Changes to a minibinder for NinG recombination protein

Target, NinG recombination protein: MFTMKIVDSDAFLSMSAGAQCAYFHLCMRSDNDGYLRNWKRIFQIISITKKDIFELIENGYLKKTTNGIYKLPLFKETTGYGERERERHTKEYREWRKKVLERDKYICQMCGSPNSNIVHHKIRFRDCYDNENIAYDVSNGICLCKRCHKMVHGGGNYING

Starting binder: NSEEEFIRFLTEFFYDDYPEEYEKFKRVIGGDLARAKAGFLFIIRKMGYTEEAAEVYMEDDEEFREFLEKFARVMERVEEEQ

Backbone model:
């Protein structure tokens, strides 16, 4: 997988346009562990030149392993670990939401409307610097009805806990 | 193209800075593959490139011979311009 830190670097930008283009293709076509097991076909499909490969290897963006398979040394696996992390966040969010609604008895804490089911972050998740211990603390949530939730977002004001 | 420009860059540096090794390379470039590989690696190292990157050109003998034919043609052009 490529990132802005990689593609915005002086080393990357100093390569020819062909080598830069090839890198994006290789990232999108690699196995989920960064290996290019089908590299012969991939290289043919994208018409990579030996000069492109030379530049990529020279600058550390591509490596041929001793088994003759190419790999992307800077590839960060996101499918296995990232999926588990997203699943954990989803589960934790659902548990947090349930706790907040049960605490507030599904009653809007601004206007008292019954059967309210929106859980609002008192401190927005991004303002917690993605700290799950703060963002998913029950004290950081409040039950609102749809109208009051819209009012809080429309006005931009926080609701004090 | 990017490959021809690369060969020209190598050739000009080789010709200017290592004329004796350049002449040795010229004598072997169309013949013995092992000596041609040694000459190519010589200039690759002097330019500060890695042998790992250079191996992409040398690992398949038929493809390396084709590359050397291009190299030889660029060498002729550079010499004619001198």
């Amino acid at each position: 997988m490529f990132t802005m830190k990689i593609v915005d670097s002086d080393a990357f930008l100093s390569m020819s346009a062909g080598a830069q283009c090839a890198y994006f293709h290789l990232c999108m076509r690699s196995d989920n562990d960064g290996y290019l097991r089908n590299w012969k076909r991939i290289f043919q499909i994208i018409s990579i030149t030996k000069k492109d490969i030379f530049e990529l290897i020279e600058n550390g963006y591509l490596k041929k392993t001793t088994n003759g398979i190419y790999k992307l040394p800077l590839f960060k696996e996101t499918t296995g670990y990232g999926e588990r992390e997203r699943e954990r966040h989803t589960k934790e969010y659902r548990e947090w939401r349930k706790k907040v609604l049960e605490r507030d008895k599904y009653i809007c804490q601004m206007c008292g409307s019954p059967n309210s089911n929106i859980v609002h972050h008192k401190i927005r998740f991004r303002d917690c610097y993605d700290n799950e211990n703060i963002a998913y603390d029950v004290s950081n949530g409040i039950c609102l009805c749809k109208r009051c939730h819209k009012m809080v977002h429309g006005g931009g004001n926080y609701i004090n806990g | 193209n990017s490959e021809e420009e690369f060969i020209r860059f190598l050739t000009e540096f080789f010709y200017d800075d290592y004329p004796e090794e350049y002449e040795k390379f010229k004598r072997v470039i169309g013949g013995d593959l092992a000596r041609a590989k040694a000459g190519f690696l010589f200039i690759i190292r002097k330019m500060g490139y890695t042998e790992e990157a250079a191996e992409v050109y040398m690992e398949d003998d038929e493809e390396f011979r084709e590359f050397l034919e291009k190299f030889a043609r660029v060498m002729e052009r550079v010499e004619e311009e001198q």

All structures and binding outcomes described here are computed predictions, and none rests on an experimental measurement.

1. The first candidate carried S2→P/E3→D, at the start of the binder's helix 1. S2 had only grazed target S16, K51 and E55, and E3 had brushed target K50 and K51. With these changes in place, predicted binding rose, and the candidate became the reference. P2 now rested against target K51, while D3 formed a hydrogen bond to that lysine's backbone. Proline suits the beginning of a helix, and the shorter aspartate may have held its carboxylate more steadily, although either change could account for the gain.

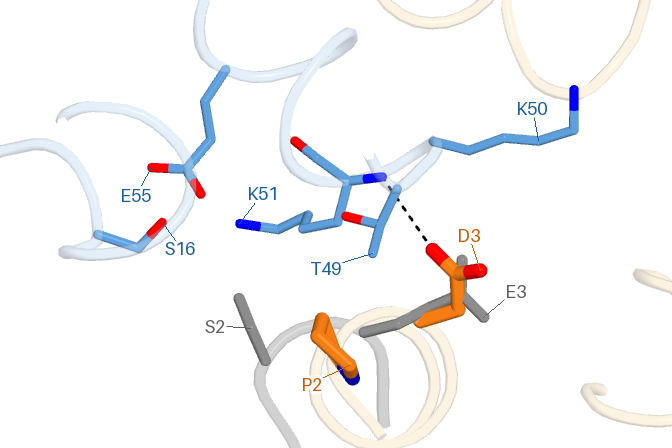
S2→P/E3→D near target S16, T49, K50, K51 and E55, with old side chains in gray, new ones in orange and target residues in blue. Only one of the repeated predictions is pictured each time, with dashes for its possible hydrogen bonds; the text counts only contacts that most of the models share.

2. The next changes were P2→L/V56→Y. P2 had lain against target K51, and V56, in helix 4, had nestled among target K50, I53 and F54 while hydrogen-bonding to K50 through its own backbone. Grafting the pair onto the reference greatly loosened its predicted grip. No reliable bound arrangement emerged. Tyrosine may have been too large for the valine's niche, but the loss of the proline could also have mattered.

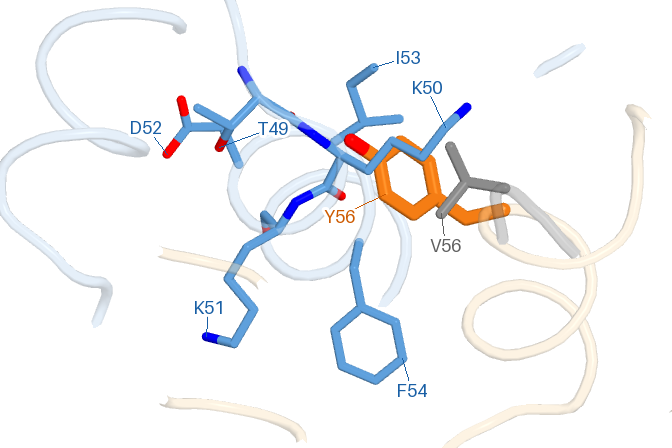
V56→Y laid onto the reference pose, beside target T49, K50, K51, D52, I53 and F54.

3. F6→Y/Y49→F added a hydroxyl to one aromatic ring and took one from another. F6, in helix 1, had leaned on target K51 and F54, and the loop residue Y49 on target F54 and E58. In the computational screen, the pair was predicted to weaken binding sharply. The binder could not be placed with confidence. A hydroxyl at position 6 may have been costly to bury, or the one at 49 may have been useful; this candidate could not distinguish the two.

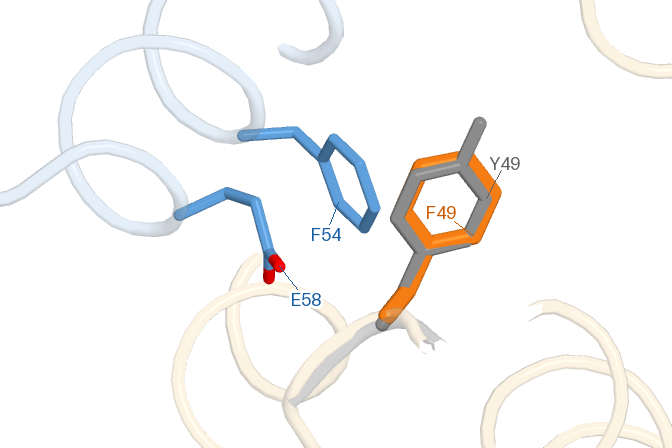
Y49→F superimposed on the reference pose, with target F54 and E58.

4. V56→A/E59→P altered helix 4, where V56 had touched target K50, I53 and F54, and E59 had formed a salt bridge with target K64. When this was tried, modelled binding dropped steeply, and the position of the binder became uncertain. Alanine would cover less nonpolar surface than valine, while proline would remove the charge and could distort the helix.

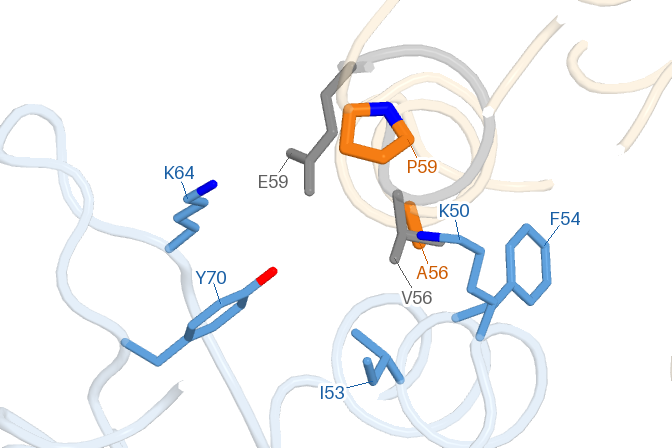
V56→A/E59→P placed in the reference pose, near target K50, I53, F54, K64 and Y70.

5. E52→T/E63→Y replaced two glutamates. In the current reference, E52 of helix 4 had only skimmed target I57 and K63, whereas E63 of helix 5 had lain along target K50 and formed a salt bridge with it. With both replaced, predicted binding fell a long way. No dependable complex was obtained. Removing acidic groups near target lysines was a plausible cause, though the share of each change remained unknown.

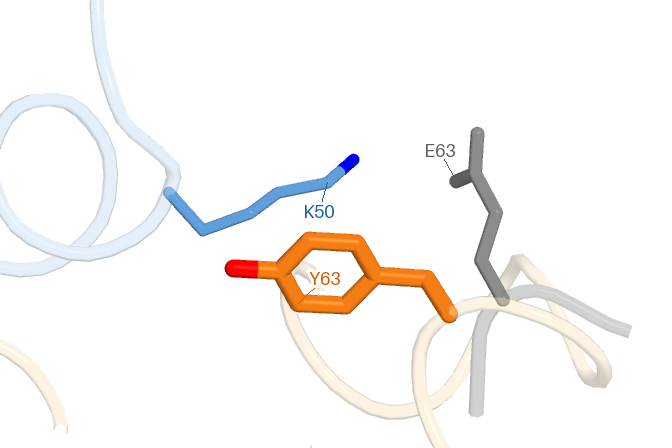
E63→Y shown with target K50.

6. Y49→W/Y57→D changed two of the binder's tyrosines. Y49 had contacted target F54 and E58, and Y57, in helix 4, had pressed against target K50 and F54 and hydrogen-bonded to the backbone of target K51. Introducing these into the reference severely loosened its computed hold, leaving no well-defined binding mode. Aspartate could probably supply neither the reach nor the nonpolar face of Y57, and tryptophan may have crowded position 49.

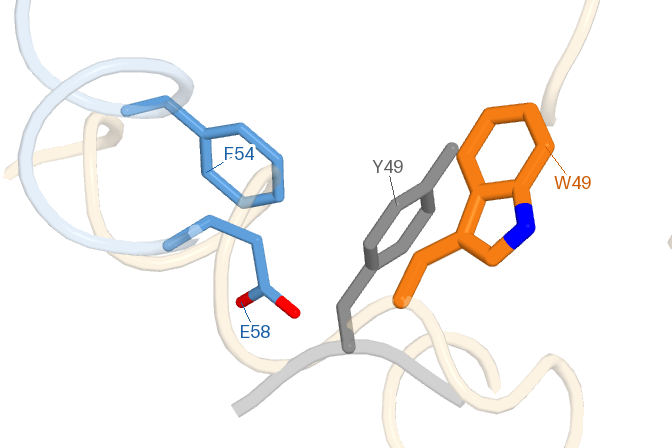
Y49→W laid onto the reference pose, next to target F54 and E58.

7. This candidate carried T50→I/V56→M. The binder's loop residue T50 had sat against target E58, hydrogen-bonding to it through both backbone and side chain, and V56 had fitted against target K50, I53 and F54. The screen predicted much weaker binding and gave no trustworthy placement. Isoleucine lacks the hydroxyl with which threonine engaged the carboxylate. Methionine keeps the nonpolar character of valine, but its longer, more flexible chain may have fitted less well.

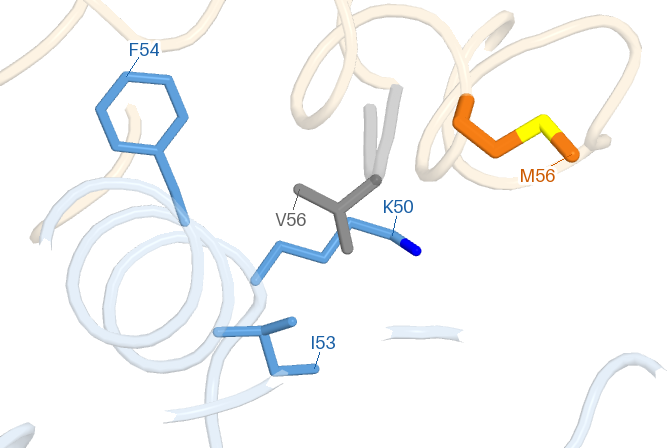
V56→M superimposed on the reference pose, among target K50, I53 and F54.

8. G48→H/E63→K gave a loop glycine a side chain and reversed a charge in helix 5. G48 had made only glancing contact with target E58, and E63 had been paired with target K50. On trying the combination, binding dropped markedly in the model. The binder shifted, with H48 brushing target E58 and V152, and K63 only grazing target K50. Binder D3 lost its hydrogen bond to target K51, T50 its packing against target E58, and V56 its packing against target F54. Repulsion between the lysines was a likely contributor, though the loop may also have needed glycine's flexibility.

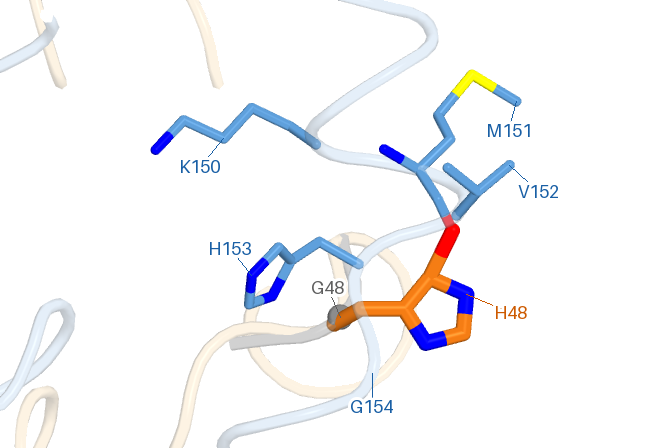
G48→H with the earlier binder laid onto the new pose, near target K150, M151, V152, H153 and G154.

9. Y49→F/A53→S/Y57→T involved three neighbors of target F54. Besides that ring, Y49 had touched target E58, A53 in helix 4 had met target I57 and E58, and Y57 had engaged target K50 and the backbone of K51. With the three changes in place, predicted binding fell heavily, and no convincing complex formed. Serine would put a polar group into a close, largely nonpolar contact, and threonine is far shorter than tyrosine. Together they may have left the target's F54 poorly enclosed.

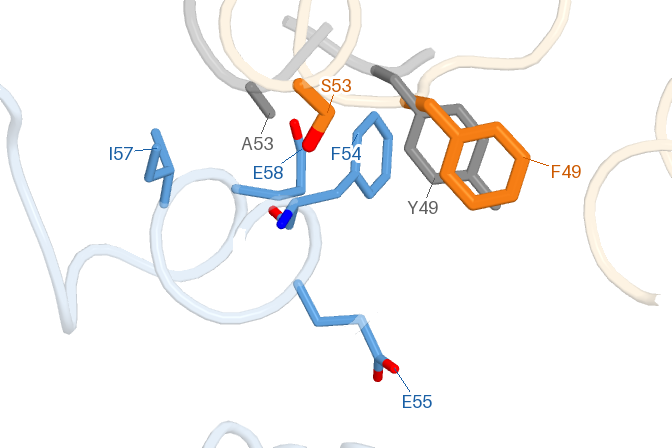
Y49→F/A53→S placed in the reference pose, with target F54, E55, I57 and E58.

10. F6→S/Y49→F revisited the rings that had touched target K51 and F54 (F6) and target F54 and E58 (Y49). Grafted onto the reference, these changes considerably loosened the predicted grip. F49 kept the packing partners of the tyrosine, but S6 only just reached target K51 and no longer met F54. The hydrogen bond from binder D3 to target K51 and the contact of V56 with target F54 also disappeared. This pointed toward the missing ring at position 6, although Y49→F was never tested alone and every candidate containing it fared badly.

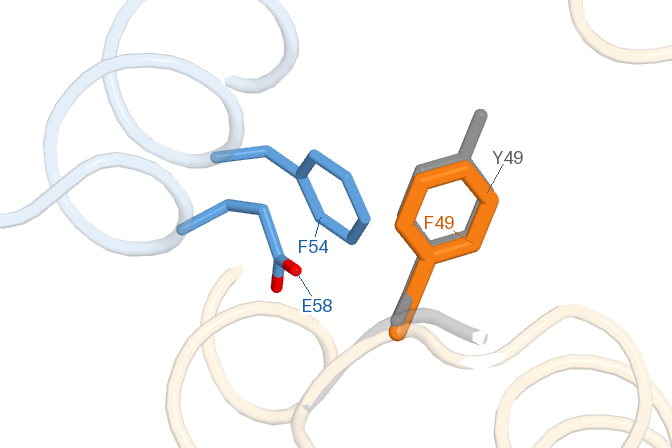
Y49→F beside target F54 and E58.

11. P2→Y/T50→K/A54→Y introduced three large side chains. P2 had rested on target K51, T50 had hydrogen-bonded to target E58, and A54, in helix 4, had lightly touched target F54. The combination was predicted to weaken binding greatly, and the binder found no settled position. Lysine could in principle pair with the target's E58, but probably not with the short-range geometry of threonine. Either tyrosine may also have been hard to accommodate.

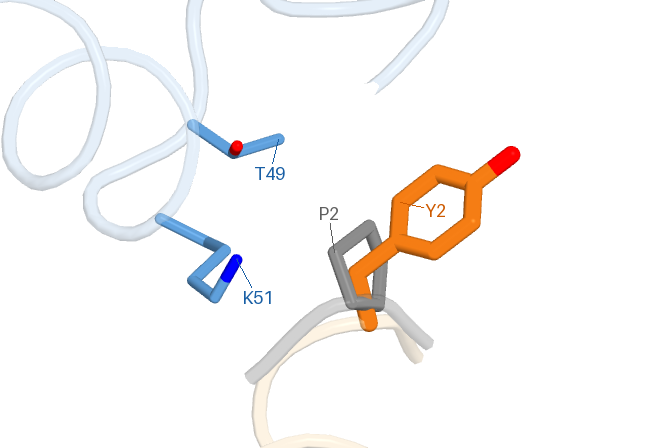
P2→Y laid onto the reference pose, near target T49 and K51.

12. D16→N/Y18→H/E69→R affected helix 1, the loop after it and helix 5, at positions that had made no lasting contact with the target. When they were tried, modelled binding rose, and this candidate became the reference. The new residues also stayed clear of the target, so contacts did not explain the gain. An indirect effect through the binder's fold or overall charge was possible.

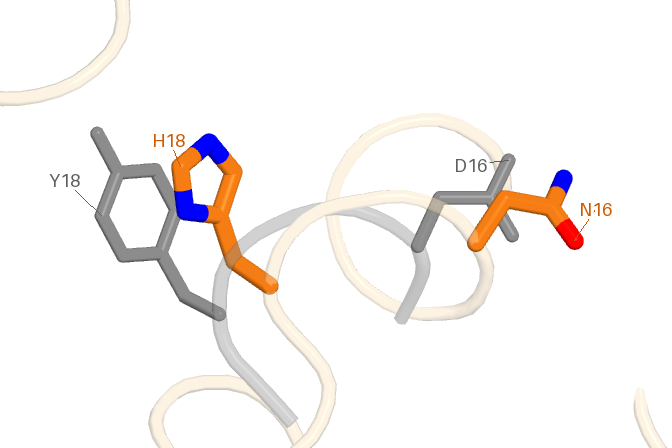
D16→N/Y18→H, with no target residue close enough to be drawn.

13. F6→W/I44→L exchanged nonpolar residues for close relatives. F6 had lain against target K51 and F54, and I44, in helix 3, against that same F54. With the pair in place, predicted binding fell, though less drastically than in the earlier losses. W6 kept both partners, but L44 only skimmed target F54, and binder V56 lost its packing there. The larger ring or the different branching of leucine apparently disturbed the fit around that phenylalanine.

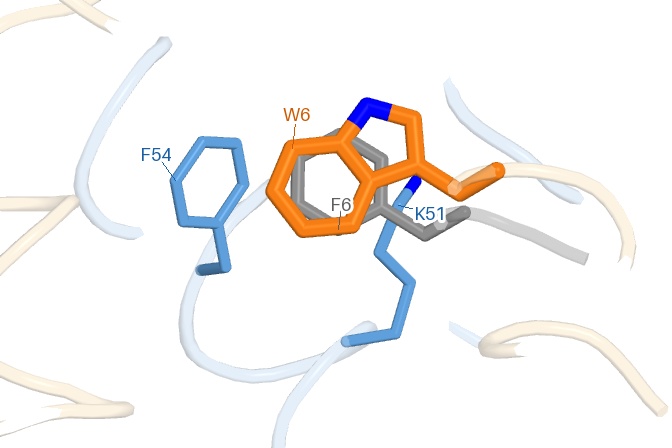
F6→W with target K51 and F54.

14. The next candidate carried P2→Y/D3→W/E52→Y. P2 and D3 had engaged target K51, and E52, in this reference, had lain against target I57 and formed a salt bridge with target K63. Grafting in the three aromatic residues drastically loosened the computed grip. No bound arrangement could be assigned with confidence. The changes removed two carboxylates near target lysines and added considerable bulk, and either effect may have been responsible.

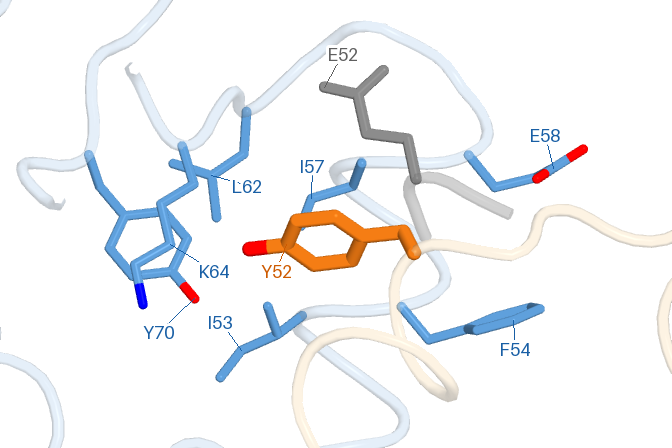
E52→Y superimposed on the reference pose, near target I53, F54, I57, E58, L62, K64 and Y70.

15. F14→L/K70→M lay in the binder's helices 1 and 5, and neither original residue had touched the target consistently. In the screen, the pair was predicted to strengthen binding, and it was carried forward into the reference. L14 and M70 made no steady target contact either. Both residues favor helices and may have improved the binder's internal packing, but the interface offered no explanation.

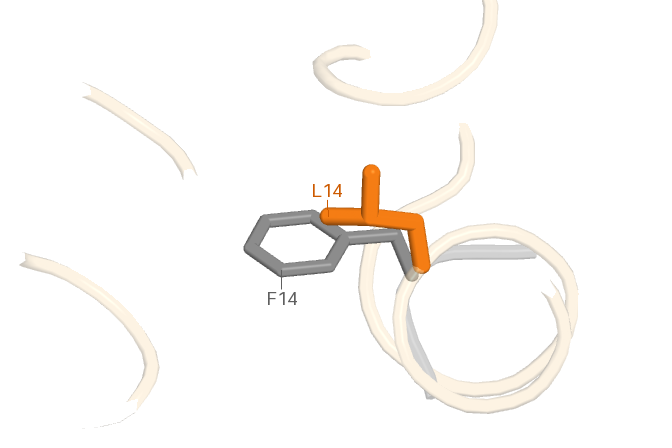
F14→L, with no target residue near enough to appear.

16. I7→A/F9→S reduced two nonpolar side chains in helix 1, neither of which had made persistent contact with the target. On trying them, modelled binding held about steady, and the reference was retained. A7 and S9 likewise stayed out of the interface, which probably explained why these positions tolerated change so close to binder F6.

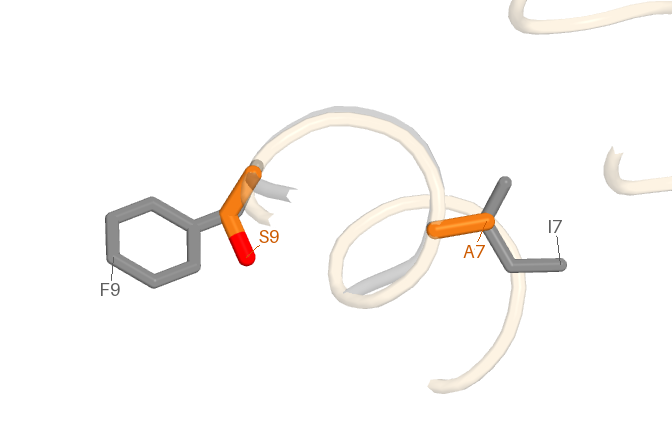
I7→A/F9→S, with no target residue within drawing range.

The best design was candidate 15, which combined S2→P/E3→D/F14→L/D16→N/Y18→H/E69→R/K70→M. It was predicted to bind far better than the starting binder, and its interface was modelled with confidence.

Final binder: NPDEEFIRFLTEFLYNDHPEEYEKFKRVIGGDLARAKAGFLFIIRKMGYTEEAAEVYMEDDEEFREFLRMFARVMERVEEEQ

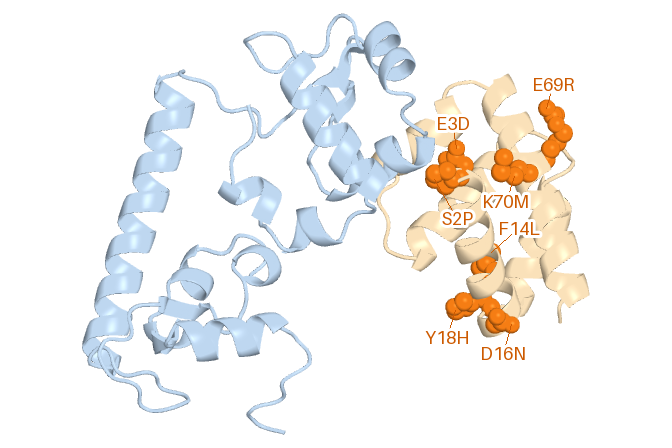
The whole final complex, with the target in pale blue, the binder in pale orange and side chains that differ from the start as orange spheres.

The predictions favored a close nonpolar enclosure of target F54 and its helical neighbors I53 and I57. The binder supplied it with aromatic rings at F6, Y49 and Y57, branched side chains at I44 and V56, and a small one at A53. Polar partners surrounded this center. Binder T50 hydrogen-bonded to target E58, D3 and Y57 bonded to the backbone of target K51, and P2 rested against target T49 and K51. Binder glutamates E52, E59 and E63 paired with target K63, K64 and K50, respectively.

The predictions disfavored candidates that enlarged, shrank or reshaped the residues around target F54, removed the hydroxyl of binder T50, or neutralized or reversed the glutamates facing target lysines. Because changes always came in groups, these preferences were inferences and not isolated effects. The predicted gains came from leaving the central contacts intact, placing proline and aspartate at the start of helix 1, and altering positions away from the interface.